User: A lysine stands beside a row of hydrophobic side chains on one helix of my target, a response regulator receiver domain-containing protein from Balneolaceae. What suits an antibody Fv at this site?

Target: MEVIMAKKIMLVEDDPLLAIVEEKLITKLGYKVVGKAQSGEEALRIISEIDPDIVIMDVQLAGDLDGIETTLQLHEKHQELPVIFLSGDDNAHVLHRAKQAGCIDFLLKPVSLGALSEPLEKAVKTLSSQTNFAA

Starting Fv: VH: EVQLVQSGAEVKKPGASVKVSCKASGYTFTSSRIHWVRQAPGQGLEWIGYISPYNGRTTYRRKFQGRVTMTADTSTSTVYMELSSLRSEDTAVYYCARFGLTPDWGLKAYWGQGTLVTVSS VL: DVQVTQSPSSLSASVGDRVTITCRSSQSIDSTDYISLVSWYLHKPGKAPQLLIYEASKRVSGVPDRFSGSGSGTDFTLTISSLQPEDFATYYCQQVDVYFWTFGQGTKVEIK

Folding the sequences together gives this model.
């Protein structure tokens, strides 16, 4: 019998109601939210302390950085950390910026249980392929 | 300090339109939805819809589809709710509202002071 | 789509009474597709609504201990353990999903 520990999720979401709903969805899918932030600046500090497995990142955030800019900075130190974007906007400019920053997936808000399940599974598979023991 | 400050009371005739403003301050304007709720005299709270100031997308209660338009102006941190083809039953206090977090990750609601719209002949 | 029904529509009570207000949603908050939230508000004439309880049972910071919420699925309850003079108001339950806010019709709590 194999016991698989829940993957650790950092949730970055400025809208408090959506953050509560999103955390409940993440938990229902069998993951553990280990950190939350409302701004990119706060997220960068917390991520270095808690070492999450996956980041769920809203594009629109409080503070000076949006989620895409935050991800660019995050990947300077944590290149292989998987990021899933959430956005209220899927226009071509936003999608292009998200793709260039590097993400597992981009989801239009509001997210459902089903919509979040596949991107999270994909992020887990990406982690497994990184050969973490050699690093 | 988070504040939502609404425009003043309005008196309108049936068939006209009204545009109520809600100016936001003390937080990043584009980071959360602004909801509109009304209360007619002797009635309960009635949700009208919301706007996302980030991209201007809206969701309206079906009852208001076709009569309500919400817009946001990021340069002034202001949302607007316009209700057209006014009837006497649209007489109400109109509120804008948003949620925020307390330092302990609790939920807090922020409401504008309300705008009385009176529709009378 | 979601309908929220409160009961009673009104009640009369004295200071010190225990008051119970119920709320029933037409749709469970733990559906397979979405999670929604239940909240409780206090509303007095001339004032903006005041959020008391969110996530069915969590008290907003600064709300007195006499207010408590409970319930799951489709059935929810707001309890005021010992009614105070400032508690005479109209109370609303609200189901919040990511798209819609749905308020109950309200419960007016009046002094006996």

Model: We can compare variants, each made from the best design so far, the parent. All structures and outcomes here are computed, and none comes from an experiment. H: and L: mark the antibody's heavy and light chains, each numbered sequentially; target residues have no prefix.

User: What does L:Thr32→Gln/L:Trp101→Tyr do?

Model: It ranks far worse. In the parent, L:Thr32 only grazes Lys28 and Leu113, and L:Trp101 grazes Leu17. The variant cannot be placed reliably, and such faint contacts do not explain the drop.

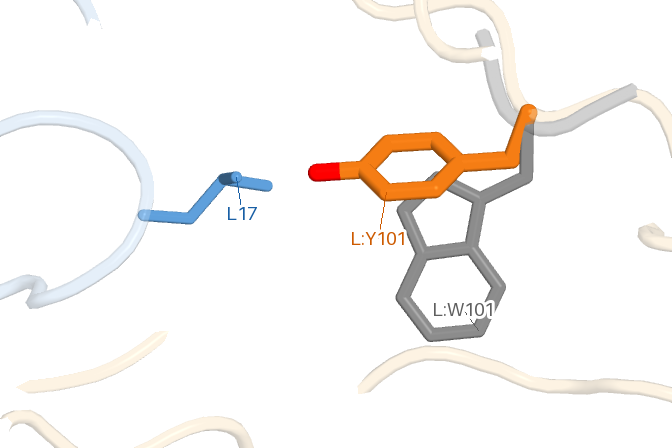
L:Trp101→Tyr on the parent's pose near Leu17, with the old side chain gray, the new one orange and the target blue. In every panel, a dashed line is a polar contact in that particular model; the text follows the consensus of the predictions, so the two can differ.

User: And H:Tyr54→His/H:Phe99→Arg?

Model: This pair is predicted to destabilize the complex greatly. H:Tyr54 rests against Gln60 and H:Phe99 against Leu17. The new contacts are uncertain, but putting a charge beside that leucine may be costly.

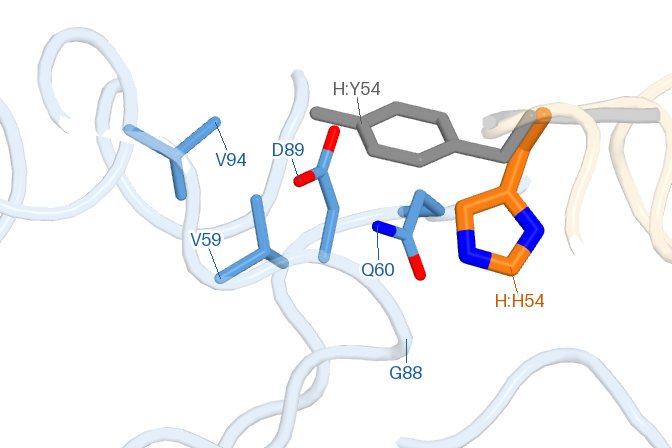
H:Tyr54→His overlaid on the parent's pose, near Gln60 and Gly88.

User: What about H:Thr28→Ile/H:Gly100→Lys?

Model: Affinity is expected to be much reduced. H:Thr28 skims Ala62 and Gly63, and H:Gly100 skims Pro16. No dependable pose emerges; lysine may crowd a spot in CDR-H3 where glycine fits.

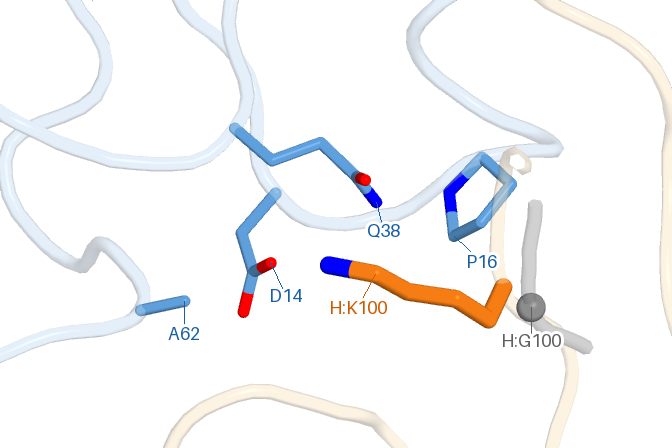
H:Gly100→Lys on the parent's pose, near Asp14, Pro16 and Gln38.

User: How does L:Glu55→Trp fare?

Model: It is predicted to diminish binding sharply. L:Glu55 lies against Ile20 and forms a salt bridge with Lys24, the helix lysine. The variant's placement is unclear, but tryptophan cannot pair with that charge and may be too bulky.

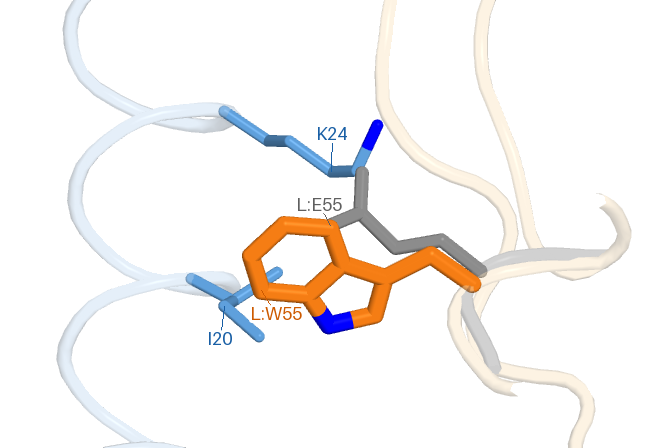
L:Glu55→Trp on the parent's pose, beside Ile20 and Lys24.

User: And H:Asn55→His?

Model: That ranks worse. H:Asn55 hydrogen-bonds to the backbone of Gly88. A histidine ring may not reproduce the amide's geometry, though there is no trustworthy pose to check.

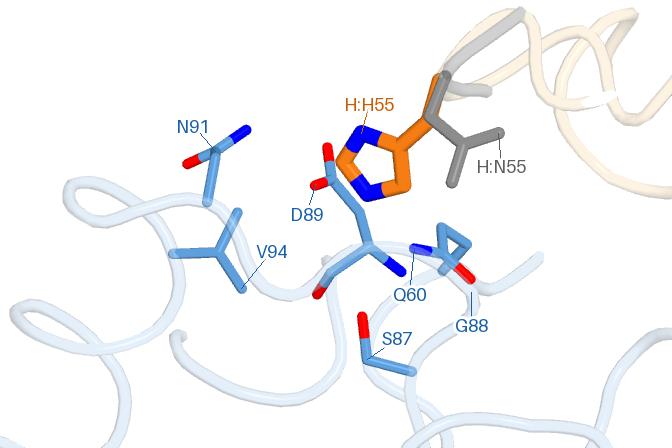
H:Asn55→His overlaid on the parent's pose, near Gly88 and Asp89.

User: What happens with H:Ser31→His/H:Leu101→Trp?

Model: The swaps are expected to reduce affinity. H:Ser31 sits against Asp14, and H:Leu101 against Pro16 and Gln38. Both replacements are larger, so crowding is plausible, but their contacts are unresolved.

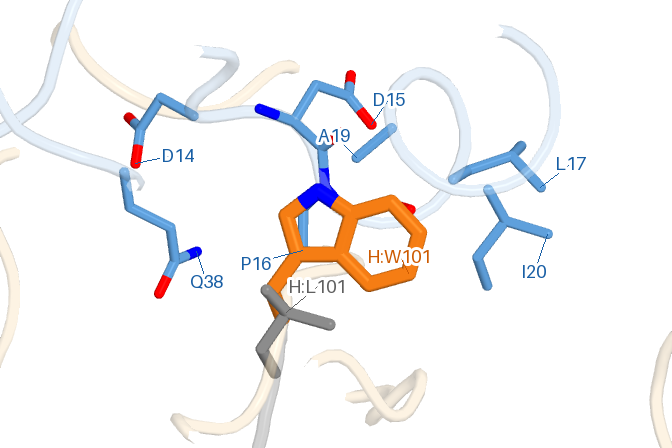
H:Leu101→Trp on the parent's pose, near Pro16 and Gln38.

User: What about H:Arg57→Lys/L:Glu55→Asp?

Model: This variant is predicted to stabilize the complex greatly and becomes the parent. H:Arg57's salt bridge with Asp90 gives way to a hydrogen bond from H:Lys57 to the Gly88 backbone. L:Asp55 keeps the Lys24 salt bridge but leaves Ile20, and elsewhere H:Arg33 comes off Leu18. Both swaps retain charge on a shorter side chain, which may fit better, though neither can take the credit alone.

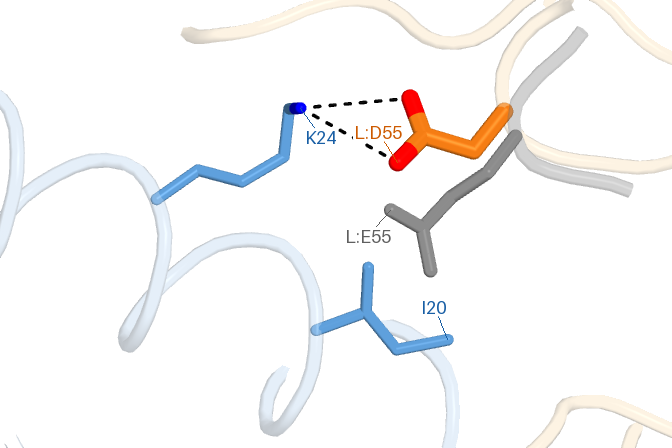
L:Glu55→Asp beside Ile20 and Lys24.

User: And L:Tyr99→Pro?

Model: It is predicted to boost binding and is carried forward. L:Tyr99 leans on Pro110, whereas the new proline makes no lasting target contact. H:Ser31 shifts from Asp14 to Ala62, H:Leu107 gains Leu17 and L:Ile35 gains Val21, while L:Val96 loses Leu17 and L:Val98 loses Val21. Proline restricts the backbone, so it may help indirectly by shaping CDR-L3.

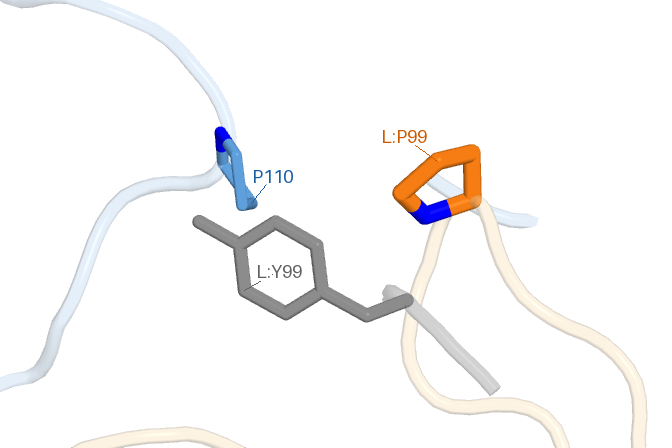
L:Tyr99→Pro near Pro110.

User: How does H:Tyr54→Arg/L:Val38→Leu compare?

Model: It ranks worse than the parent. Tyrosine's packing against Gln60 dwindles to arginine's glancing contact with Asp14 and Gln60, and L:Tyr34 loses Pro110. Neither L:Val38 nor its replacement steadily touches the target, so any effect there is probably indirect.

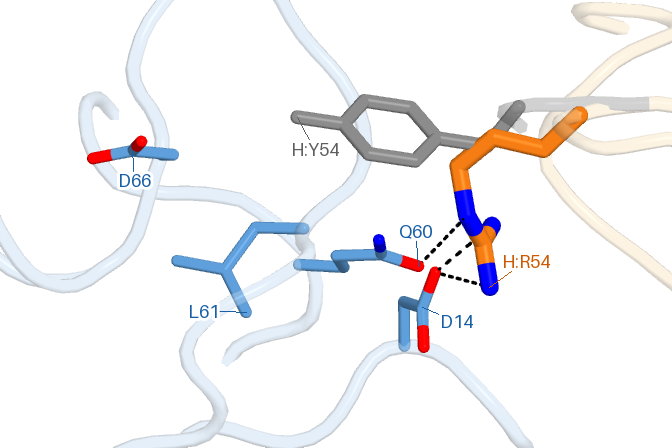
H:Tyr54→Arg near Asp14 and Gln60.

User: What of H:Ser31→Leu/H:Trp105→Asn?

Model: The pair is predicted to destabilize the complex. H:Leu31 still meets Ala62, but H:Asn105 reaches only Lys36, where tryptophan also covers Ala37. L:Ile35 loses Val21 too. Giving up the broad ring may be the cost.

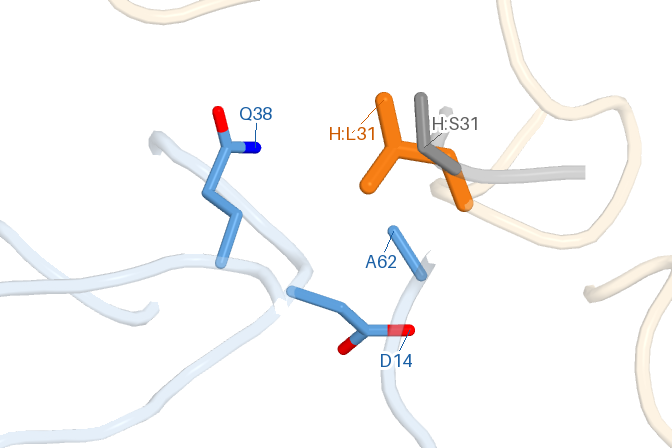
H:Ser31→Leu near Asp14, Gln38 and Ala62.

User: And H:Tyr54→Asn/L:Trp101→Leu?

Model: Predicted affinity is about unchanged, so the parent stays. H:Asn54 replaces packing against Gln60 with a hydrogen bond to it, while L:Leu101 gives up tryptophan's contact with Leu17. H:Lys57 loses its Gly88 bond, and L:Ile35 loses Val21. The new bond may offset these losses.

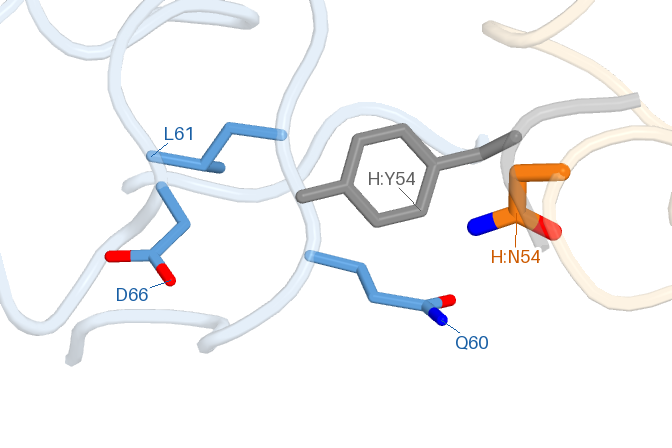
H:Tyr54→Asn near Gln60, Leu61 and Asp66.

User: What does H:Ser31→Asn/L:Asp55→Glu do?

Model: It is expected to reduce affinity steeply. H:Asn31 keeps Ala62, and L:Glu55 keeps the Lys24 salt bridge while touching Ile20 again. Elsewhere H:Leu107 loses Pro16 and L:Ile35 loses Val21. Aspartate is on the better side of both comparisons with glutamate, suggesting that length matters, although each includes a second swap.

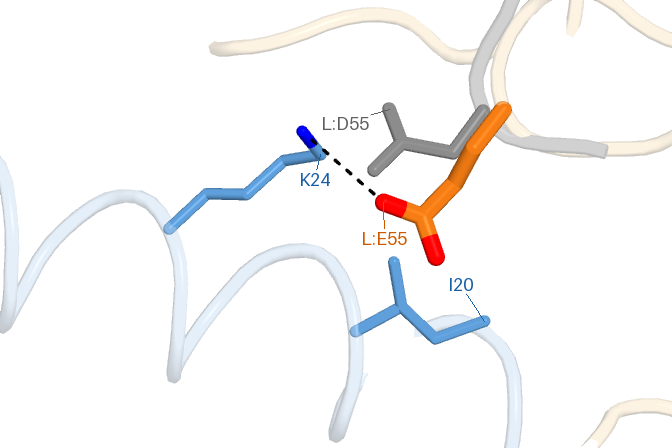
L:Asp55→Glu beside Ile20 and Lys24.

User: How about L:Tyr34→Asn/L:Leu37→Phe?

Model: This variant ranks far worse. L:Tyr34 spans Pro110, Val111 and Ser112, none of which asparagine holds. L:Phe37 retains Ile20 and Val21 but loses Lys24, and L:Asp55 stops packing against that lysine. A new backbone hydrogen bond from L:Asp30 to Lys28 apparently cannot compensate.

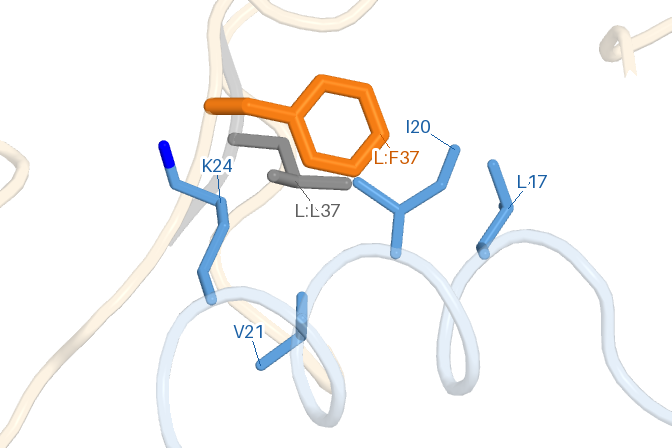
L:Leu37→Phe among Leu17, Ile20, Val21 and Lys24.

User: And H:Leu107→Tyr/L:Asp33→Tyr?

Model: Together they are predicted to diminish binding severely. H:Leu107 nestles against Pro16, Leu17 and Ile20, while L:Asp33 lies along Ser112 and Leu113, bonding backbone to backbone with the latter. The new arrangement is uncertain, but large rings could disrupt either close fit.

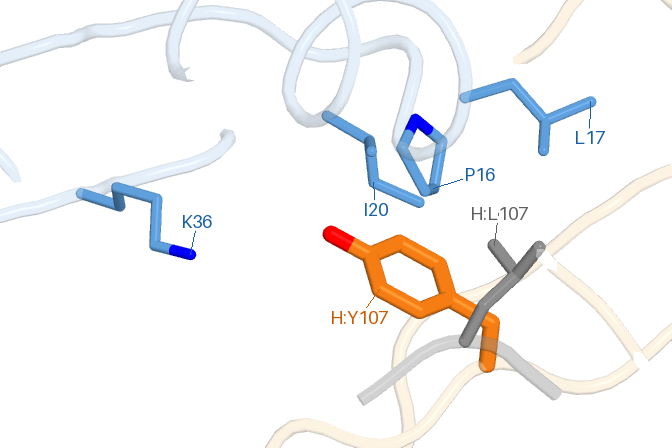
H:Leu107→Tyr on the parent's pose, near Pro16, Leu17 and Ile20.

User: What happens with H:Pro53→Thr/H:Phe99→Ile?

Model: This pair is expected to enhance affinity, and both swaps join the parent. H:Ile99 keeps phenylalanine's contacts with Pro16 and Leu17, while H:Thr53, like the proline, has no persistent target contact. L:Leu37 and L:Val98 gain Leu17 as H:Leu107 loses it; L:Ile35 loses Val21, and L:Asp55 loses its packing against Lys24 but keeps the salt bridge. The smaller hydrophobe may let the light chain close around Leu17, or threonine may relax CDR-H2.

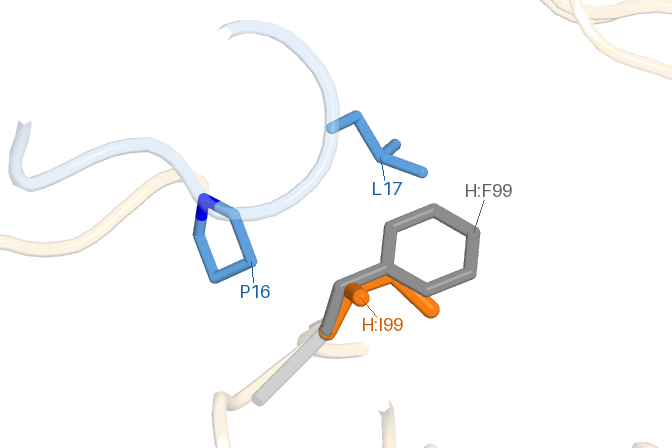
H:Phe99→Ile beside Pro16 and Leu17.

User: And L:Asp30→Ser/L:Tyr34→Arg?

Model: The complex is predicted to be strongly destabilized. L:Asp30 brushes Lys28, and L:Tyr34 covers Val111 and Ser112. The variant has no well-defined pose, but it removes an aromatic ring and makes CDR-L1 more positive near target lysines, either of which could hurt.

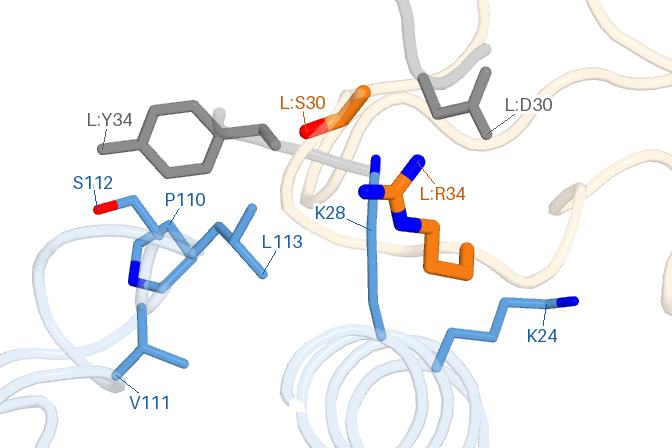
L:Asp30→Ser/L:Tyr34→Arg on the parent's pose, near Lys28, Val111 and Ser112.

User: Which design ranks best overall?

Model: The one carrying H:Pro53→Thr/H:Arg57→Lys/H:Phe99→Ile/L:Glu55→Asp/L:Tyr99→Pro. It ranks far better than the start, and its interface is predicted with confidence.

Its sequence: VH: EVQLVQSGAEVKKPGASVKVSCKASGYTFTSSRIHWVRQAPGQGLEWIGYISTYNGKTTYRRKFQGRVTMTADTSTSTVYMELSSLRSEDTAVYYCARIGLTPDWGLKAYWGQGTLVTVSS VL: DVQVTQSPSSLSASVGDRVTITCRSSQSIDSTDYISLVSWYLHKPGKAPQLLIYDASKRVSGVPDRFSGSGSGTDFTLTISSLQPEDFATYYCQQVDVPFWTFGQGTKVEIK

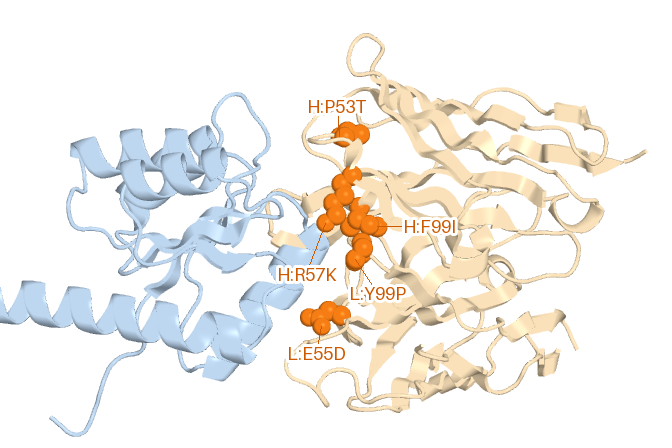
The whole final complex, with the target pale blue, the binder pale orange and side chains that differ from the start as orange spheres.

User: So what does this target want from a binder?

Model: The predictions favor medium-sized aliphatic side chains over the helix from Pro16 to Leu25, supplied by H:Ile99, H:Leu101, H:Leu107, L:Ile35, L:Leu37 and L:Val98. Complementary charges flank that patch: the short acid L:Asp55 pairs with Lys24, and H:Arg33 with Asp14 and Asp15, although it also sits near the like-charged Lys109.

Around the edge, L:Asp33 hydrogen-bonds along Ser112 to Gly114, and aromatic rings add cover: L:Tyr34 on Val111 and Ser112, L:Tyr54 on Ile20, H:Trp105 on Lys36 and H:Tyr54 on Gln60, where a hydrogen-bonding asparagine may also serve. Proline is preferred to tyrosine at L:99 despite making no steady contact.

The predictions disfavor tryptophan at L:55 and histidine at H:55. Less certainly, since those swaps come in pairs, they also argue against positive charge at H:99 or H:100, losing the ring at L:34 or H:105, and replacing the helix-facing leucines with bulky aromatics.